Designing a Nanobody Against a Campylobacter RelE/ParE Toxin

The starting design is a 121-residue nanobody that sits on two neighboring surfaces of its target, a RelE/ParE family toxin from a type II toxin-antitoxin system of an unclassified Campylobacter.

Target: MRKITYNSRFESEILGIVEFIARRDGFARAEKLYNEIYAKIAKIPYMPFAYRLDPMANDKNTRDLIYKGFVVPFYISSDKIEILGIYKANLWSGGQNYDMP

Starting nanobody: QVQLVESGGGLVQAGGSLRLSCAASGFTVSSKLMWWYRQAPGKEREWVAAIDSGGGDGWYADSVKGRFTISRDNAKNTVYLQMNSLKPEDTAVYYCNVDSDDYDSDEDDYWGQGTQVTVSA

Here is the predicted structure of the unmutated complex.
């Protein structure tokens, strides 16, 4: 099975999301979401090509995990899954959309 | 509310066939990546098969490739696992699974109750 690696962009973005959720919904909810996202990422190597093609990447090896309104783009190489980032597809608080890398 | 109900398990001799069903409510099966897992006594739960949300392509663990086929019937909102050439090693409780779509839900995913498959030598 391919090994998972995490881009530093993902690490920064997931912390931003956790901080946002902690302010809105409390620390317990934020911690639960954090753990859930990593658990869903751990399933990717089972069948990485079953996930939706990333509509912006123009590349069959870039796919999206979609979970609870969050999008986690990842890249499939011969031996690795690289987690590229995480964003919420529709954003209201703060008034900005995240872009894909 | 999301609910998954597995059925179709039973006792079968090696080389036989069974078709499992996973009837879903609370969401449309064609809109989501859906999973079959199994768990044998004393072992960790393992992934068996998945059906994607797009074209309905099936994906399989190496241990079941060529013997199992996942499919769905959108009119019945049901996912199937056709299991052929069954082996004693396929003996397990089989579960279907889908990730939660609802940010406000406490659940990260949903599981059915499972259906027992027993394959005798």
């Amino acid at each position: 099975m391919r090994k998972i690696t995490y881009n530093s962009r993902f690490e920064s973005e997931i912390l931003g999301i956790v901080e946002f959720i902690a302010r809105r919904d409390g620390f317990a909810r934020a911690e639960k979401l954090y753990n859930e996202i990593y658990a869903k990422i751990a399933k990717i190597p089972y069948m990485p090509f079953a996930y939706r093609l990333d509509p912006m990447a123009n590349d069959k090896n870039t796919r999206d995990l979609i979970y609870k309104g969050f999008v986690v783009p990842f890249y499939i190489s011969s031996d690795k899954i690289e987690i590229l980032g995480i964003y919420k597809a529709n954003l209201w608080s703060g008034g900005q959309n995240y872009d894909m890398p | 509310q999301v609910q998954l109900v597995e059925s179709g398990g039973g006792l079968v001799q090696a080389g036989g066939s069974l078709r499992l069903s996973c009837a879903a409510s609370g969401f449309t099966v064609s809109s989501k990546l859906m999973w079959w897992y199994r768990q044998a006594p004393g072992k960790e739960r393992e992934w068996v098969a998945a059906i994607d949300s797009g074209g309905g392509d099936g994906w399989y663990a190496d241990s079941v490739k060529g013997r199992f086929t996942i499919s769905r019937d959108n009119a019945k909102n049901t996912v199937y696992l056709q299991m052929n050439s069954l082996k004693p090693e396929d003996t397990a409780v089989y579960y279907c699974n889908v990730d939660s779509d609802d940010y406000d839900s406490d659940e990260d995913d949903y599981w059915g109750q499972g259906t027992q498959v027993t394959v005798s030598a």

Residues are numbered sequentially along each chain, without an antibody numbering scheme. All structures here are models, and every verdict on binding is a prediction drawn from them, not a measurement.

The nanobody's Leu33 and Trp35 in CDR1, Trp47 in the framework, and Ala50, Asp52 and Trp59 in CDR2 cover a largely hydrophobic patch around the target's Met47. Its acidic CDR3 lies along a surface bearing the target's Arg29, Lys32, Lys40, Lys43 and Lys68. Each variant is built from and compared with the reference, the best design up to that point.

The first variant, Y103E, replaces a CDR3 tyrosine that rests against the target's Ile21 and Phe70, hydrogen-bonds to its Asp25 and makes a backbone hydrogen bond to its Arg29. Predicted affinity falls, and the model finds no reliable placement. Glutamate removes the ring and probably sets a negative charge beside the target's Asp25.

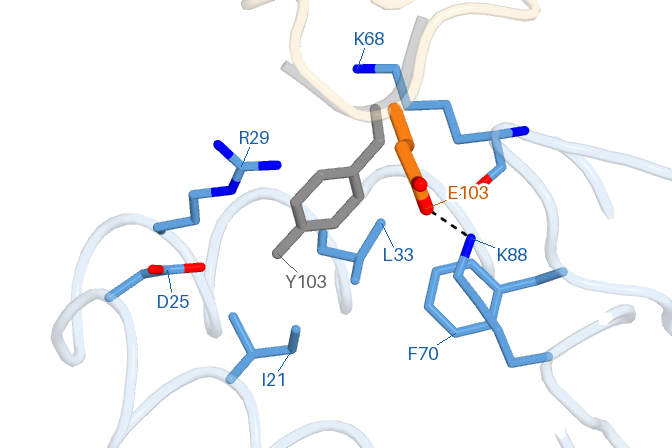
Y103E near the target's Ile21, Asp25, Arg29 and Phe70, with the old side chain gray, the new one orange and target residues blue. Throughout, dashed lines are the polar contacts of just the one model drawn; a bond that most other predictions lack is treated as absent in the text.

D106W alters a CDR3 aspartate with a backbone hydrogen bond to the target's Lys32. The variant comes out far behind in the prediction, with its position on the toxin uncertain. A bulky, neutral indole may suit this basic surface much less than a small acid does.

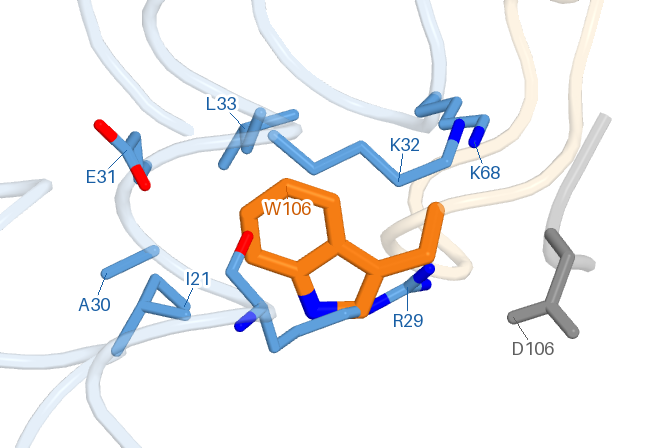
D106W, laid onto the reference pose, near the target's Arg29, Glu31 and Lys32.

In CDR2, A50W changes an alanine that lies against the target's Met47. Predicted affinity falls sharply, and no dependable complex emerges. There is probably too little room over the methionine for tryptophan.

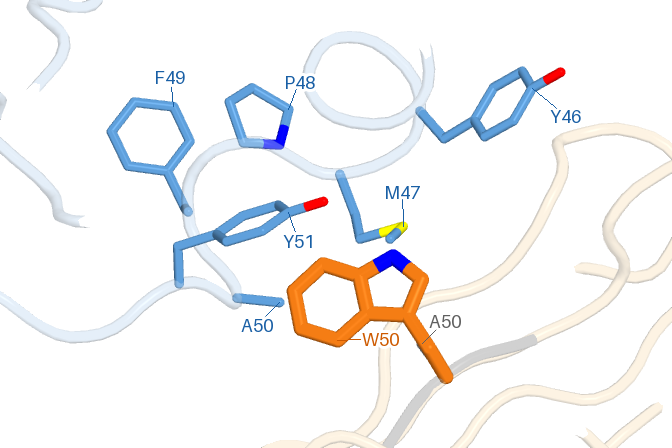
A50W, laid onto the reference pose, near the target's Tyr46, Met47 and Phe49.

The next variant combines D52G and D108E. The nanobody's Asp52 contacts the target's Ala50, while its Asp108 lies against the target's Glu36 and Tyr67 and has backbone hydrogen bonds to Lys40 and Tyr67. The prediction is essentially unchanged, so the reference stays. Gly52 only grazes the target's Ala50. Glu108 forms a salt bridge with the target's Lys40 but brings its charge close to Glu36, and the nanobody's Tyr103 gains a hydrogen bond to the target's Arg24. Gains and losses may cancel.

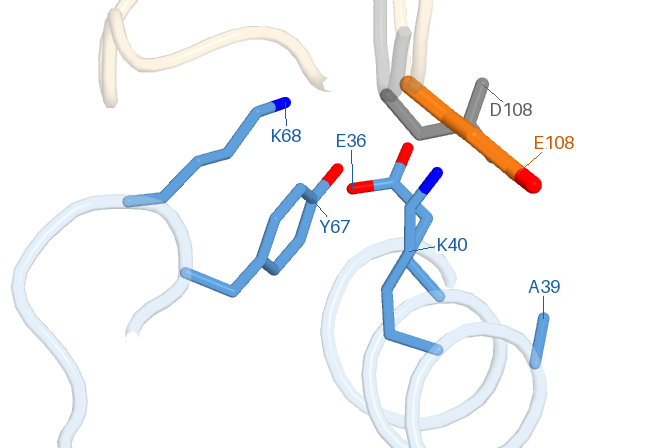
D108E near the target's Glu36, Lys40 and Tyr67.

L33N replaces the CDR1 leucine that leans on the target's Tyr51. This variant is inferior by the score and has no trustworthy pose. A small polar amide is likely a poorer partner for the aromatic ring.

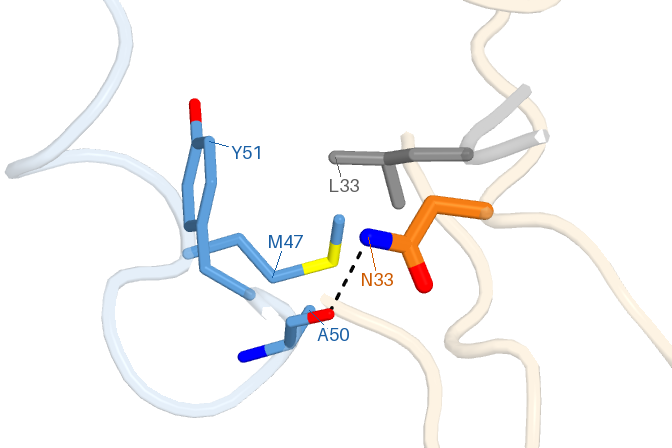
L33N near the target's Met47, Ala50 and Tyr51.

D104L changes a CDR3 aspartate that just brushes the target's Arg29. Predicted affinity falls, and the docking becomes uncertain. So faint a contact explains little, though the acid may attract the arginine from a distance or help shape the loop.

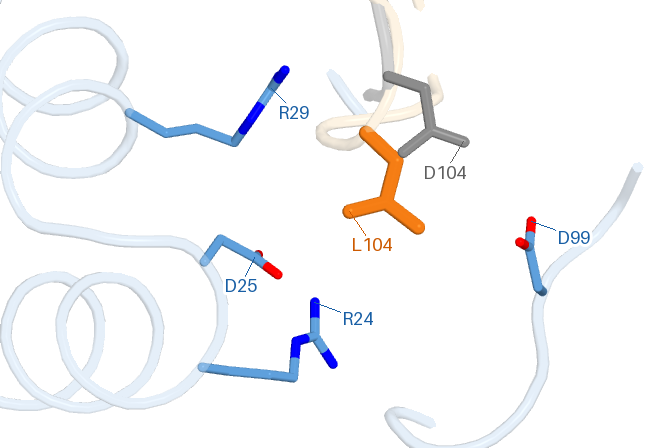
D104L near the target's Arg24, Asp25 and Arg29.

Nearby in CDR3, D102F replaces an aspartate in marginal contact with the target's Lys68. The variant comes out behind in the prediction, without a settled binding mode. Losing a negative charge near the lysine is one plausible cause.

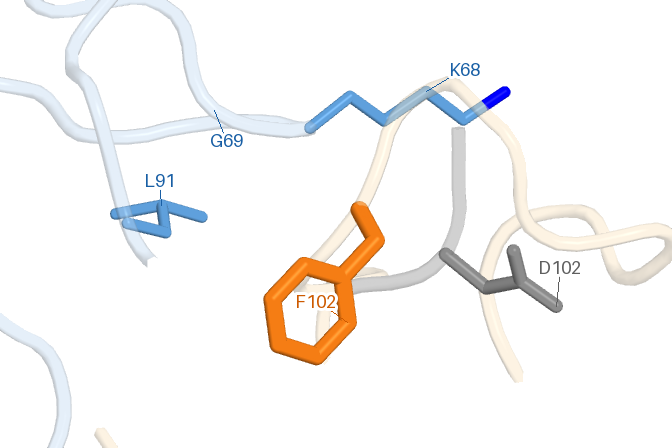
D102F near the target's Lys68, Gly69 and Leu91.

A50Q returns to the CDR2 alanine that rests on the target's Met47. It is far inferior by the score, and the model cannot place it reliably. Glutamine and tryptophan differ in chemistry but both exceed alanine in size, which points to crowding.

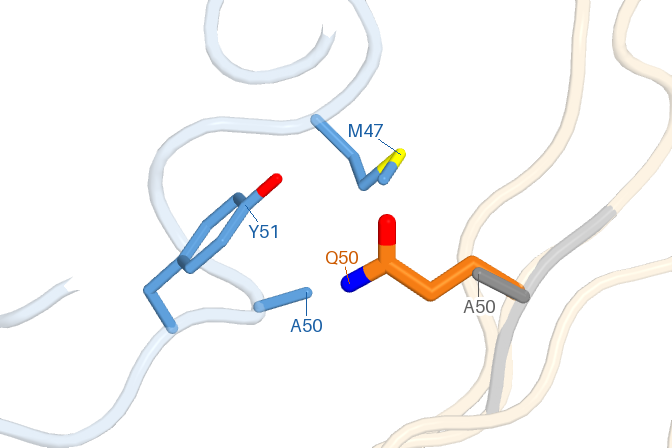
A50Q, laid onto the reference pose, near the target's Met47, Ala50 and Tyr51.

D101N converts another CDR3 aspartate, which only skims the target's Lys68, to its amide. Predicted affinity falls steeply, and no convincing pose remains. Since the shape hardly changes, the carboxylate's charge or hydrogen bonding probably matters more than the light contact suggests.

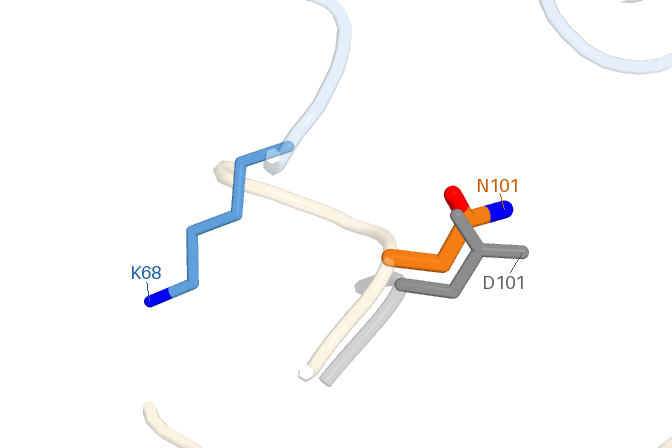
D101N beside the target's Lys68.

L33R puts arginine in place of the CDR1 leucine that touches the target's Tyr51. The prediction leaves this variant far behind, with no secure placement. A long, charged side chain is probably costly to bury in the hydrophobic patch.

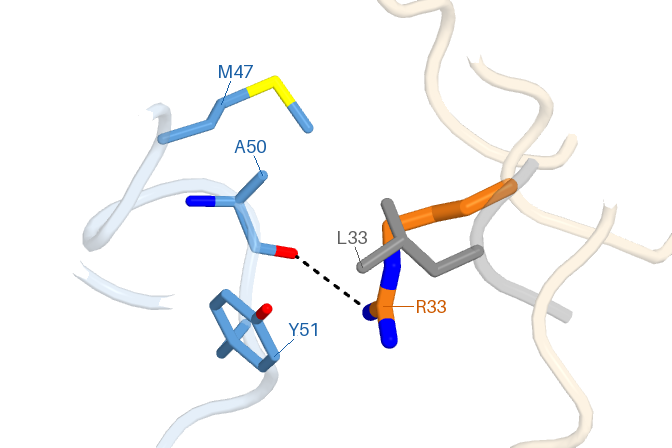
L33R near the target's Met47, Ala50 and Tyr51.

L33W exchanges the same leucine, next to the target's Tyr51, for tryptophan. By the score it is much inferior, and its pose is unresolved. Hydrophobicity alone is evidently not enough, and the fused rings may be too wide for the space.

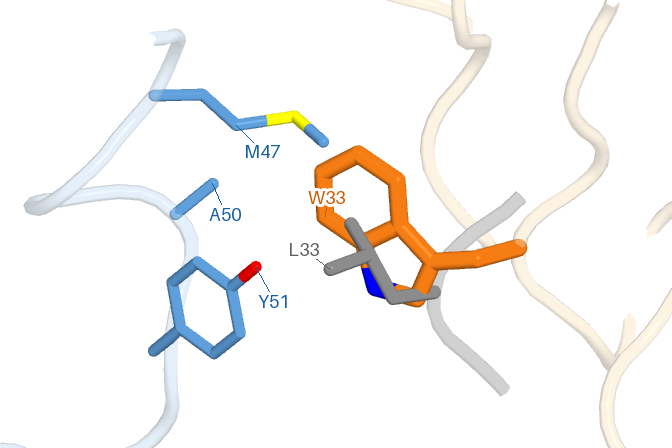
L33W near the target's Met47, Ala50 and Tyr51.

Another variant pairs L33F, at that contact with the target's Tyr51, with G55R, at a CDR2 glycine that has no lasting contact. Predicted affinity rises, and this variant becomes the reference. Phe33 reaches the target's Met47 and Ala50 as well as Tyr51, while Arg55 makes no stable contact. The nanobody's Tyr103 gains a hydrogen bond to the target's Arg24, and its Trp47 loses touch with Met47. A single ring plausibly fills the patch better than leucine without tryptophan's bulk, but neither mutation is tested alone, so the credit cannot be divided.

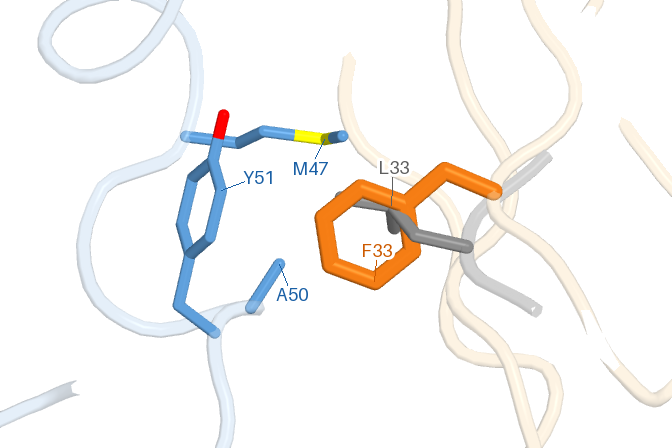
L33F near the target's Met47, Ala50 and Tyr51.

F33D and G54R together replace the ring lying on the target's Met47, Ala50 and Tyr51 and a CDR2 glycine with no regular contact. The variant comes out far behind in the prediction and cannot be docked with confidence. An acid in the hydrophobic patch is a likely liability, although losing the glycine could also strain CDR2.

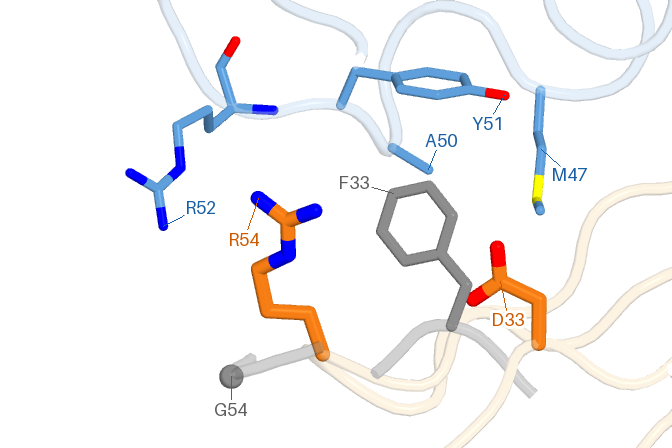
F33D and G54R, with the target's Met47, Ala50, Tyr51 and Arg52.

D104T changes a CDR3 aspartate that, in this reference, keeps no consistent contact with the target. Predicted affinity falls a long way, and the pose is lost. The contacts offer no explanation, so an effect on loop shape or overall charge is only a guess.

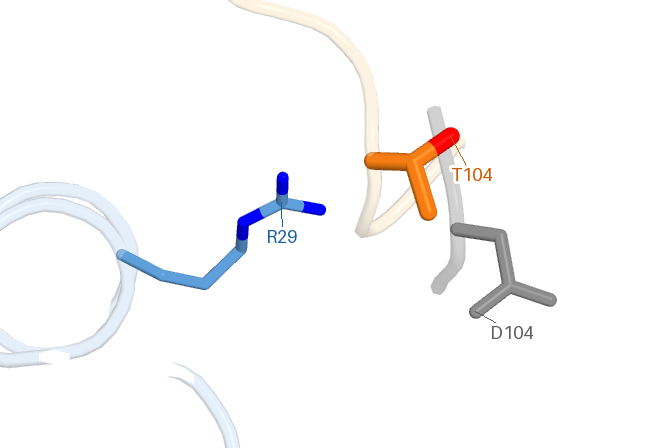
D104T near the target's Arg29.

S100N replaces a CDR3 serine that lightly touches the target's Tyr67 and Lys68. The variant is superior by the score and becomes the reference. Asn100 touches the same residues just as lightly, but the nanobody's Asp101 gains a hydrogen bond to the backbone of the target's Lys68. The nanobody's Glu107 and Asp108 lose their backbone hydrogen bonds to the target's Lys68 and Lys40, respectively, and Asp108 leaves Glu36. The benefit probably comes from a resettling of the loop that also separates two acids.

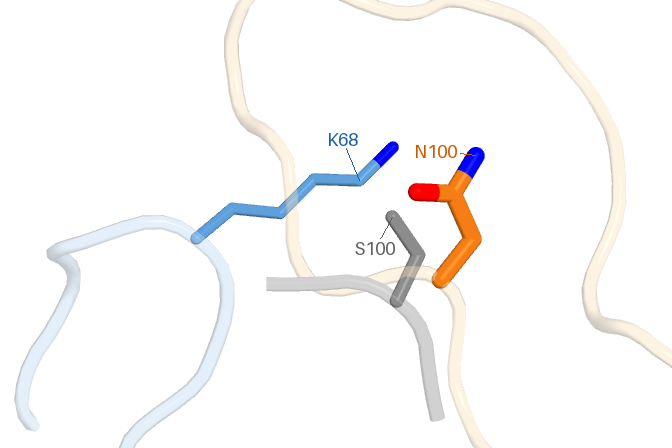
S100N beside the target's Lys68.

D104T is now made in the Asn100 background, where the aspartate grazes the target's Arg29. Again the prediction puts it far behind. This time a pose survives, with threonine grazing the same arginine, so the contacts do not account for the loss. Together with D104L, the result suggests that aspartate's charge or its influence on the loop is important.

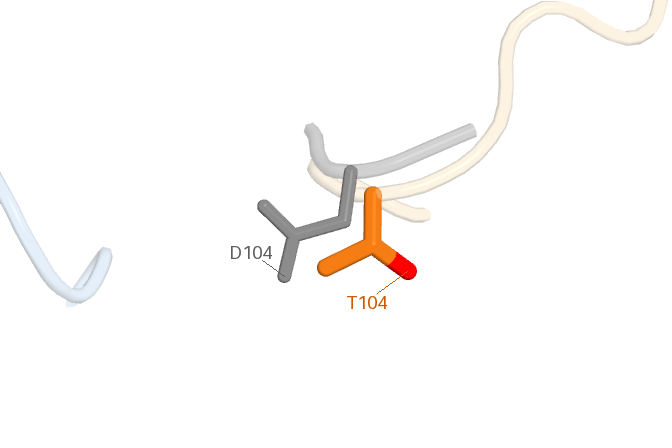
D104T, with no target residue close enough to be drawn.

W59G and N100Y alter a CDR2 tryptophan covering the target's Met47, Phe49 and Ala50, and the asparagine at the edge of its Tyr67 and Lys68. Predicted affinity falls greatly. Gly59 hardly reaches the target's Met47, and Tyr100 only brushes its Lys40 and Tyr67. Other contacts shift: the nanobody's Trp35 trades the target's Met47 for Tyr46, and its Tyr103 loses Phe70 and the backbone bond to Arg29. Uncovering the hydrophobic patch is a likely cost, but either mutation may contribute.

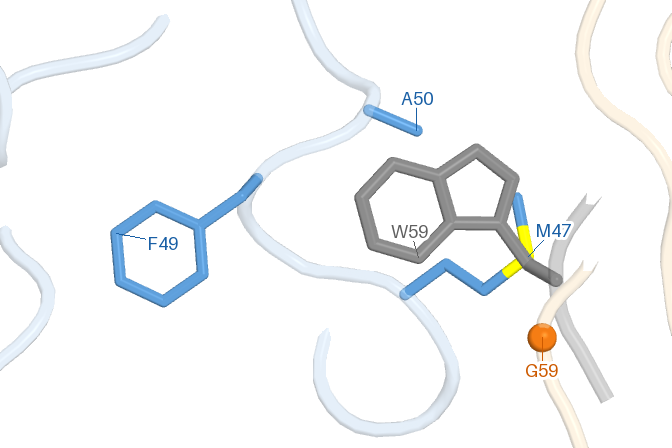
W59G near the target's Met47, Phe49 and Ala50.

W59M with D102G changes the same tryptophan over the target's Met47, Phe49 and Ala50, plus the aspartate that skims its Lys68. The pair is far inferior by the score and yields no reliable complex. Methionine lacks the broad face of the indole, and glycine removes a charge and may loosen CDR3, so either could be responsible.

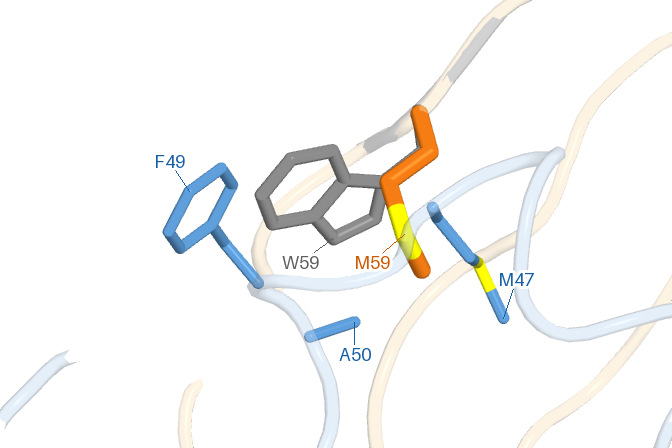
W59M, laid onto the reference pose, near the target's Met47, Phe49 and Ala50.

S105R replaces a CDR3 serine that has a backbone hydrogen bond to the target's Lys68. The variant comes out ahead in the prediction and becomes the reference. Arg105 itself makes only glancing contact with the target's Arg29. The nanobody's Tyr103 now nestles against the target's Asp25 and Arg29, giving up Phe70 and the hydrogen bond to Arg24, and its Asp106 loses the backbone bond to Lys32. The gain seems indirect, perhaps from a reseating of the acidic loop.

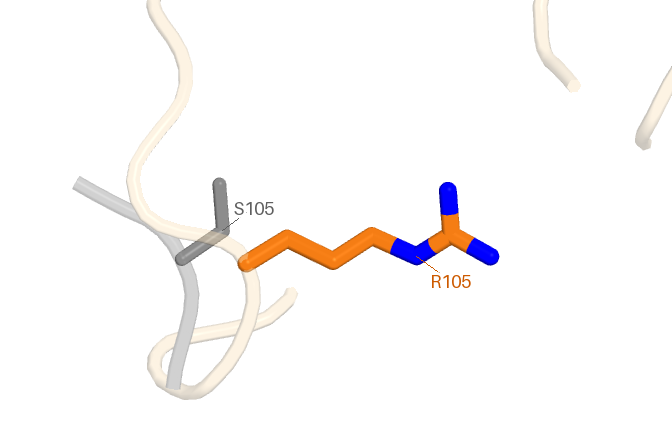
S105R, with no target residue close enough to be drawn.

The best design overall carries L33F, G55R, S100N and S105R. Its predicted affinity is far above that of the starting design, and its interface is modeled with confidence.

Final nanobody: QVQLVESGGGLVQAGGSLRLSCAASGFTVSSKFMWWYRQAPGKEREWVAAIDSGRGDGWYADSVKGRFTISRDNAKNTVYLQMNSLKPEDTAVYYCNVDNDDYDRDEDDYWGQGTQVTVSA

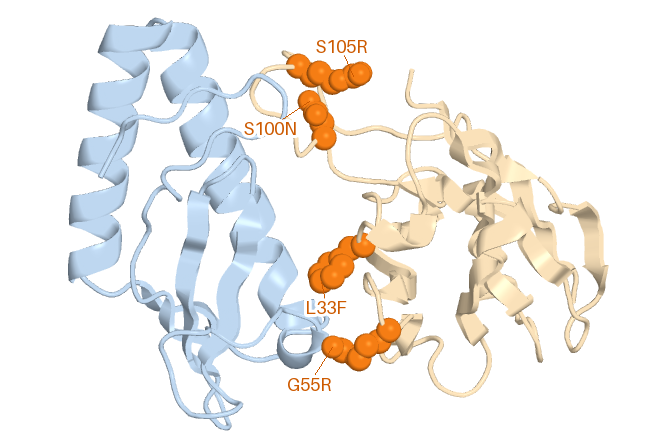
The final complex, with the target pale blue, the nanobody pale orange and side chains that differ from the start as orange spheres.

Against this target, the predictions favor a closely fitted hydrophobic cover for the toxin's Tyr46, Met47, Phe49, Ala50 and Tyr51. The nanobody supplies it with Trp35, Trp47, a broad ring at Trp59 and a small side chain at Ala50. Phenylalanine is favored at its position 33, though tested only alongside Arg55. Polar, charged or oversized residues at 33, and larger ones at 50, are best avoided.

On the basic surface, the predictions favor an acidic CDR3. In the final model, the nanobody's Asp99 forms salt bridges with the target's Lys40 and Lys43, its Asp109 with Lys40, and its Asp106 and Asp108 with Lys32. Its Asp101 bonds to the backbone of the target's Lys68, and its Tyr103 holds against the target's Asp25, Arg29 and Lys68, a job for which a polar aromatic ring is preferred to an acid. Asparagine at 100 and arginine at 105 appear to help through the loop's arrangement. The aspartates at 101, 102, 104 and 106 are best kept even where they scarcely touch the toxin, since every variant that replaces one of them lowers predicted affinity.